Mutations in a minibinder against a bacterial zinc ribbon protein

The target is a zinc ribbon domain-containing protein from bacteria.

Target sequence: MEKDKQDYIINHYLHLMSPKEKLAYKHAHSLLKIDQNEDIDKIKRAYFKVGWLTKDENALSLLNNGLEKFNEDTATRIMRDHISEIFFNYCPNCGKLARTPTAKQCRFCYYDWH

Starting binder sequence: SEERVLRISRELLALAKAVLARLQSEAKSGAYVISEQIDKMKQAIKALEAIIANPGDEELVDVMFNTLRKDPYLGPTARRLEQ

The two are predicted to dock like this:
Amino acid sequence: MEKDKQDYIINHYLHLMSPKEKLAYKHAHSLLKIDQNEDIDKIKRAYFKVGWLTKDENALSLLNNGLEKFNEDTATRIMRDHISEIFFNYCPNCGKLARTPTAKQCRFCYYDWH
Amino acid sequence: SEERVLRISRELLALAKAVLARLQSEAKSGAYVISEQIDKMKQAIKALEAIIANPGDEELVDVMFNTLRKDPYLGPTARRLEQ
């Protein structure tokens, strides 16, 4: 699956992630946002309390091969299981995938459709 | 004080819920609103609910209010209420 298509699915169909996939996604992105010059352990303790980080081993195992592989695997599973719920908003003029499912103008060729 | 933390958190929670509803409406109307912005607001709501459940947890409150004051939607209100 092309990276643009993976990103589109992850960004706009996040609600189709499994509970473990959602936990893994939130965990990985919460870690990326921590400023390494701050008190990391203090921030992590708070993040665990609010559910932004998880100790669920099954969720964490989804990240074993990195976030890029997680995105590929998750997008592939969503396509396999939920294809009828996905609208790929391809530009009718240039054929490239629009930024969002509801966009009415292509970000590449600026063709406007309604 | 815990009372002040609760007042601030409840006001921010009400604002966060209103912002979330607006972002979801804008996404449906074709505005460029990525799910990351919606997810960030859902995360903020969870953080505020956790503070309201335990307003005496000074570490939690400090970390979360520092995070929320940087939020483009909640930050201006958070900074005002903390003064």

All structures and binding outcomes described here are predicted by computation, and none has been measured in a laboratory.

Think of the first mutation, K46W, as neutral for predicted binding. The binder's Lys46, in helix 2, sits near another positive charge, the target's Lys26. Tryptophan removes that pairing and lays its ring against the target lysine. Since nothing is gained overall, the repulsion is probably mild. The starting sequence remains the working design.

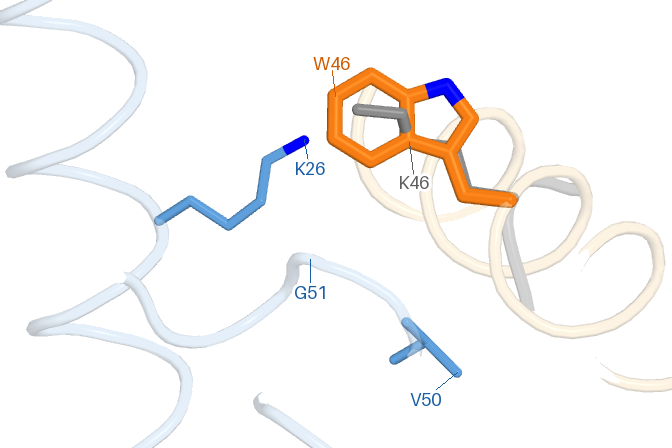
K46W with the target's Lys26, Val50 and Gly51, showing the old side chain in gray, the new one in orange and target residues in blue. These views use one predicted model apiece and draw its polar contacts as dashes; the text goes by what most predictions agree on, which may be fewer bonds.

A50I against the working design gives the predicted advantage to the mutant. Ala50, in the binder's helix 2, only grazes the target's Val50, whereas isoleucine reaches far enough to rest against it, plausibly burying more nonpolar surface. Elsewhere, binder Thr67 gains a hydrogen bond to target Tyr47, and binder Met64 loses contact with target Ala46. A50I is carried forward.

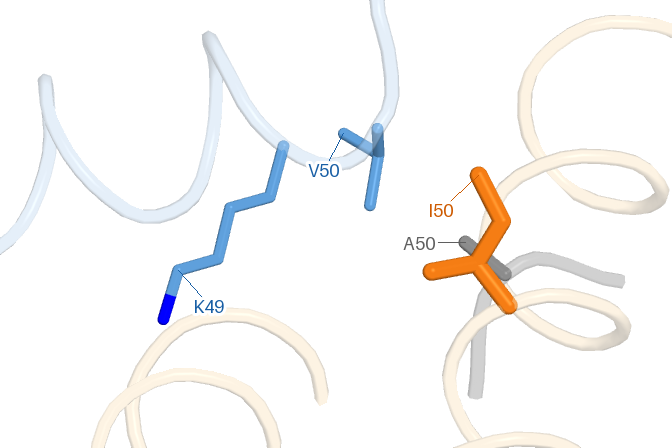
A50I beside the target's Lys49 and Val50.

M64I is predicted to make the binder neither tighter nor looser than the working design. Met64, in binder helix 3, lies against a hydrophobic patch formed by the target's Tyr47, Val50 and Trp52. Isoleucine, similar in volume and also nonpolar, meets the same residues, while binder Tyr32 adds a contact with target His12. Methionine stays.

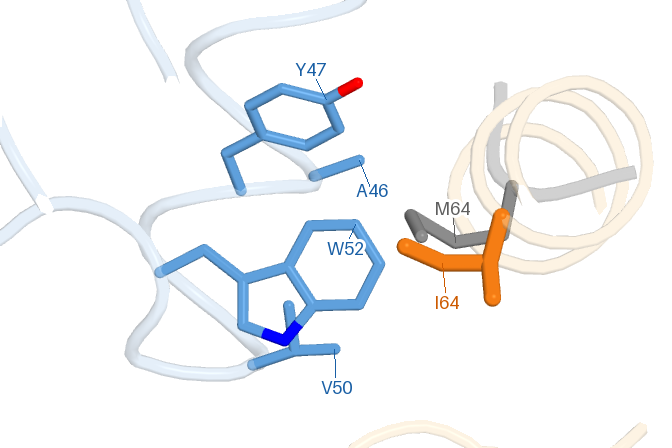
M64I with the target's Ala46, Tyr47, Val50 and Trp52.

Q43E can be regarded as neutral for computed binding. The binder's Gln43, in helix 2, touches the target's Lys26 and Trp52 and hydrogen bonds to Trp52 through its own backbone. Glutamate preserves all of this, but its charge yields no salt bridge with the lysine. The mutation is not kept.

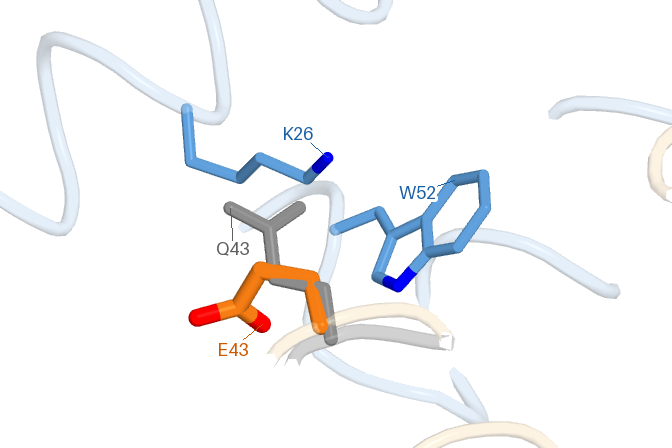
Q43E next to the target's Lys26 and Trp52.

Between M64F and the working design, the modelled advantage lies with the working design. Phenylalanine retains the methionine's contacts with target Tyr47, Val50 and Trp52 and also reaches target Ala46, while binder Asp62 settles against target Lys42. These added contacts do not explain the loss, though a rigid ring may fit the patch less comfortably than methionine or isoleucine.

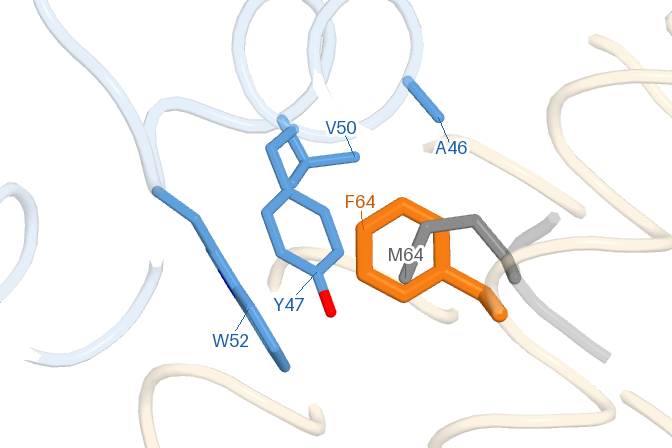
M64F among the target's Ala46, Tyr47, Val50 and Trp52.

G30L is expected to make a looser binder. Gly30 lies in a binder loop and only brushes the target's Thr102, as does the leucine. Nearby, binder Tyr32 trades its contact with target Thr100 for one with Tyr13, and binder Ser35 gains a hydrogen bond to the backbone of target His15. The side chain seems to disturb the loop without finding a useful partner, and it is dropped.

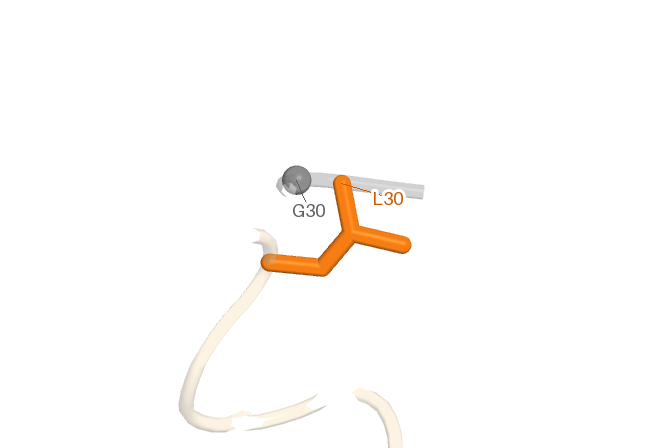
G30L, with no target residue near enough to be drawn.

Think of D62E as making no real difference to predicted binding. Asp62, in binder helix 3, forms a salt bridge with the target's Lys42, and glutamate forms it too. The flexible lysine can presumably accommodate either length of acid. The working design keeps aspartate.

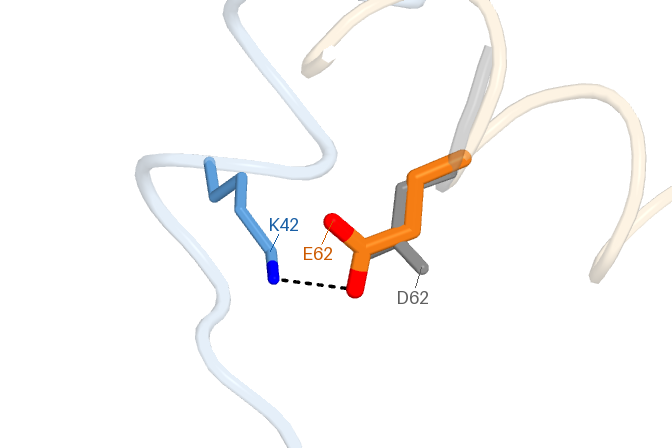
D62E and the target's Lys42.

Q43G against the working design puts the mutant ahead in predicted binding. Glycine gives up the glutamine's contacts with target Lys26 and Trp52, apart from the backbone hydrogen bond to Trp52. Binder Asp39 leaves target Leu14 and forms a salt bridge with Lys26. The target's Asn11 gains a contact from binder Ile34, and its backbone a hydrogen bond from binder Ser35. Removing the bulk shared by glutamine and glutamate may let helix 2 seat better. Q43G joins A50I in the working design.

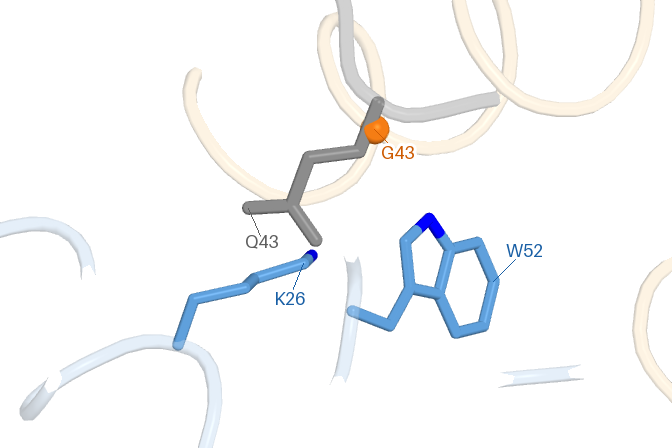
Q43G with the target's Lys26 and Trp52.

G30A is predicted to make the binder much looser. Alanine, like glycine, hardly meets target Thr102, but neighboring contacts change. Binder Tyr32 loses target Arg99, binder Ile34 loses target Asn11, and the backbone of binder Ser35 no longer bonds to that of Asn11. New contacts from binder Tyr32 and Asp39 to target His12 and Leu14, respectively, do not compensate. Since both alanine and leucine fare poorly, the loop may need a backbone shape that glycine adopts most easily. Glycine stays.

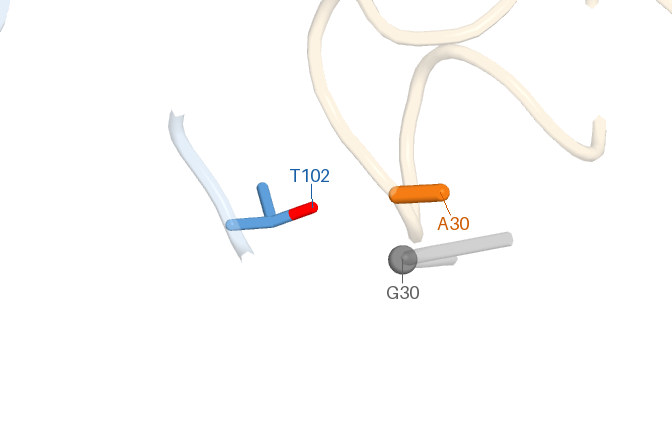
G30A near the target's Thr102, with the old binder laid onto the new pose.

E59Q amounts to a large downgrade in computed binding. Glu59, in binder helix 3, lies along the target's Lys42 and forms a salt bridge with its Arg45. Glutamine has nearly the same shape but no charge, and it only skims target Glu38, Asp39, Lys42 and Ile43. Binder Ile34 also loses target Asn11. The charge appears to be what holds this side chain in place, and glutamate is retained.

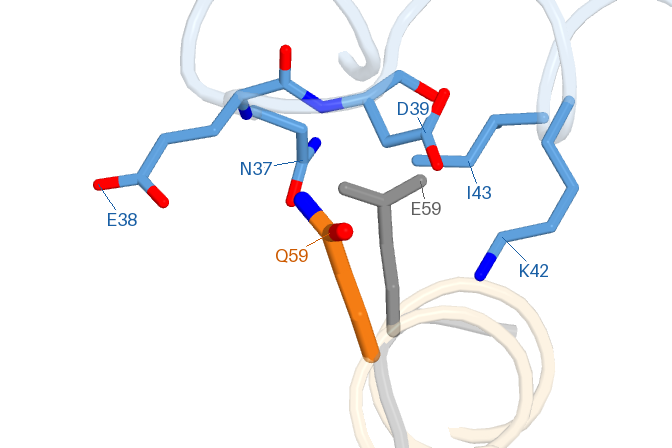
E59Q with the target's Asn37, Glu38, Asp39, Lys42 and Ile43, the old binder overlaid on the new pose.

V63K against the working design leaves the working design far ahead in predicted binding. Val63, in binder helix 3, nestles among the target's Lys42, Ile43, Ala46 and Tyr47. The mutant cannot be placed reliably on the target, so its contacts are unknown. A long, positively charged side chain is probably hard to bury in a largely nonpolar site that already borders a lysine.

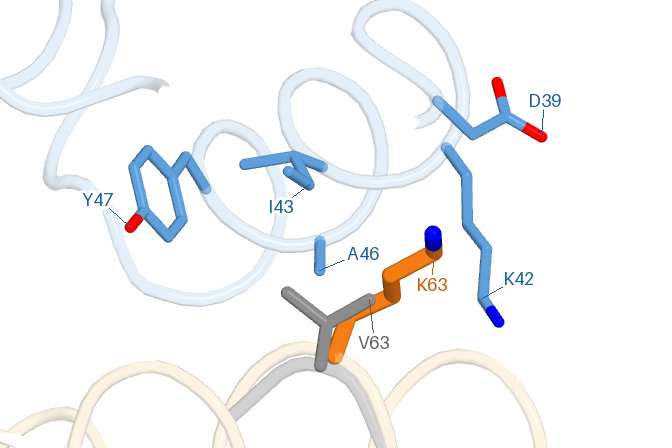
V63K laid onto the earlier design's pose, with the target's Asp39, Lys42, Ile43, Ala46 and Tyr47.

D57Q is expected to give a far looser binder. Asp57, in the loop before binder helix 3, forms a salt bridge with target Lys49. Glutamine instead touches and hydrogen bonds to target Lys42, and the binder shifts position. Its Ile50 now meets target Ala46 and its Glu59 meets target Asn37 and Glu38, but its Tyr32 and Ile34 lose target Arg99, Thr100 and Asn11. The salt bridge may therefore help set the register of the whole interface. Aspartate stays.

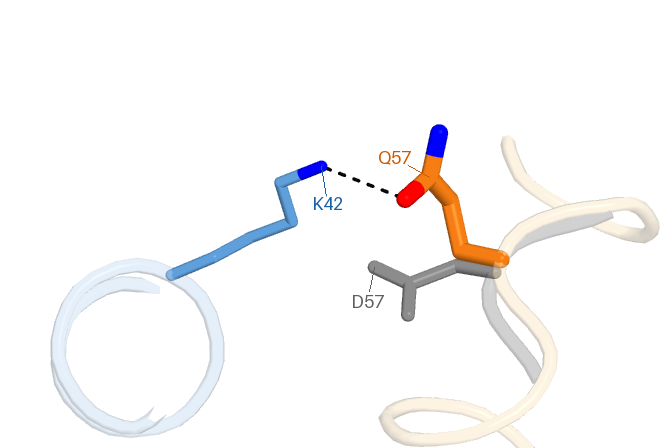
D57Q and the target's Lys42, with the old binder superimposed on the new pose.

Think of M64F, now made in the design carrying Gly43, as a large predicted downgrade. Phenylalanine touches target Tyr47, Val50 and Trp52 as methionine does, yet the binder moves. Its Tyr32 loses target Thr100, its Ile34 loses target Asn11, and its Ser35 loses the backbone pairing with Asn11. The ring may be accommodated only at the expense of distant contacts. It is again set aside.

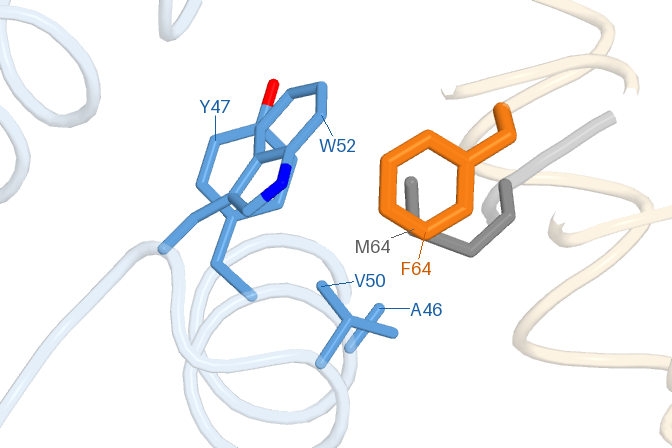
M64F alongside the target's Ala46, Tyr47, Val50 and Trp52.

L68F against the working design is a tie in modelled binding. Leu68, in binder helix 3, has no consistent contact with the target, and phenylalanine only just reaches target Trp52. The position seems too peripheral for the larger side chain to matter, and leucine remains.

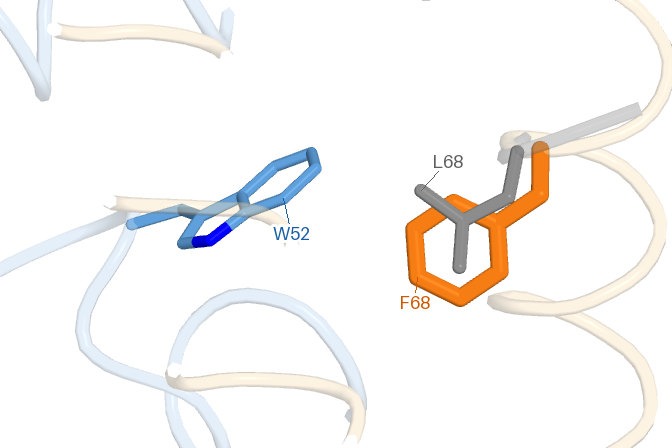
L68F near the target's Trp52.

K46N is predicted to leave binding neither tighter nor looser. In the working design, binder Lys46 now makes only glancing contact with target Val50 and Gly51. Asparagine adds a hydrogen bond to the backbone of Val50, but such a bond may do little more than replace one to water. Like tryptophan at this position, it is not adopted.

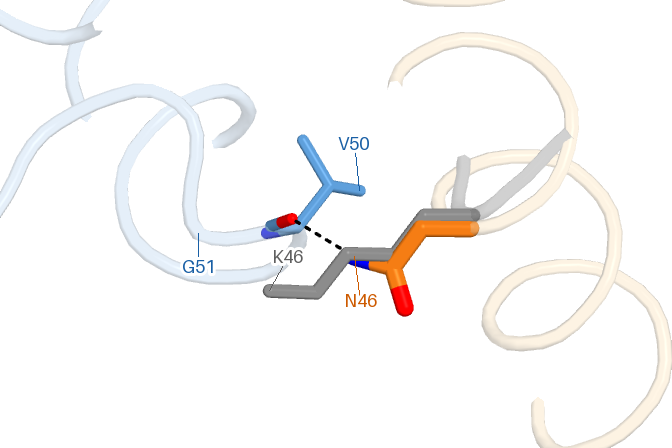
K46N beside the target's Val50 and Gly51.

Think of K40D as an upgrade to predicted binding. Lys40, in binder helix 2, places a positive charge close to the target's Lys33. Aspartate turns that likely repulsion into a salt bridge, the simplest explanation for the gain. In addition, the backbone of binder Gly30 now hydrogen bonds to target Thr102, and binder Ser35 bonds to the backbones of target Ile10 and His12. K40D is kept.

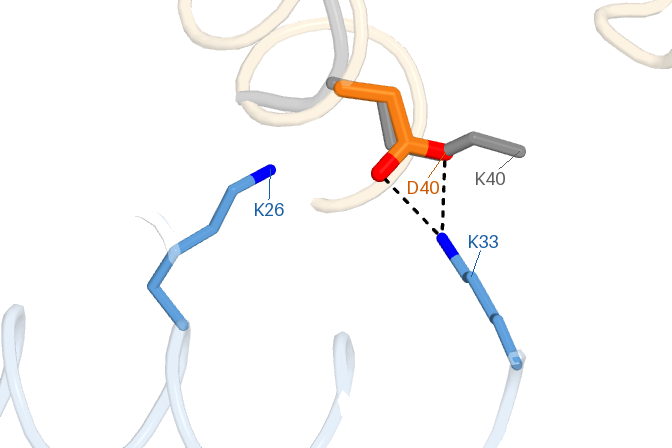
K40D with the target's Lys26 and Lys33.

The best design overall carries A50I, Q43G and K40D. It is predicted to bind far better than the starting sequence, and its interface is modelled with confidence.

Final binder sequence: SEERVLRISRELLALAKAVLARLQSEAKSGAYVISEQIDDMKGAIKALEIIIANPGDEELVDVMFNTLRKDPYLGPTARRLEQ

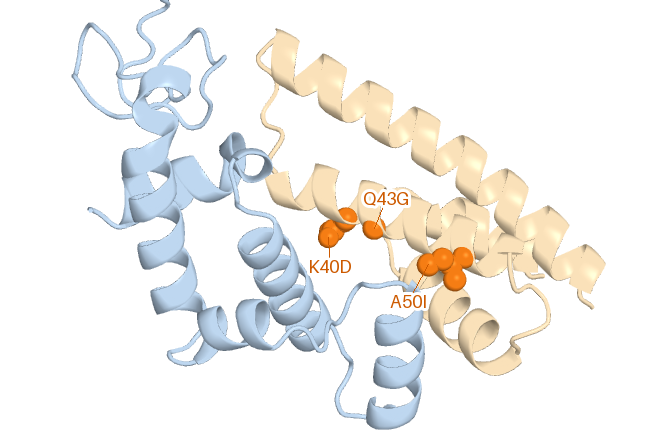
The whole final complex, with the target in pale blue, the binder in pale orange and the side chains that differ from the start as orange spheres.

The predictions favor a binder that covers the target's Ile43, Ala46, Tyr47, Val50 and Trp52 with well-fitted nonpolar side chains. The binder's Ala47, Ile50, Leu60, Val63 and Met64 supply these, with Thr67 adding a hydrogen bond. Size matters in both directions: binder position 50 prefers isoleucine to alanine, while position 64 accepts methionine or isoleucine but suffers with phenylalanine.

Around this patch, the predictions favor acids facing the target's basic residues. Binder Asp39 pairs with target Lys26, binder Glu36 and Asp40 with target Lys33, binder Asp57 with target Lys49, and binder Glu59 with target Arg45. Either acid serves at binder position 62, opposite target Lys42. Glycine is preferred at binder positions 30 and 43, where the backbone makes the contact, and appears to help binder Tyr32, Ile34 and Ser35 engage the target around Arg99 and Asn11.

Binder positions 46 and 68 are indifferent to the mutations tried. The changes to avoid, by these predictions, are a side chain at position 30, loss of the negative charge at 57 or 59, a lysine at 40 or 63, and a bulky aromatic ring at 64.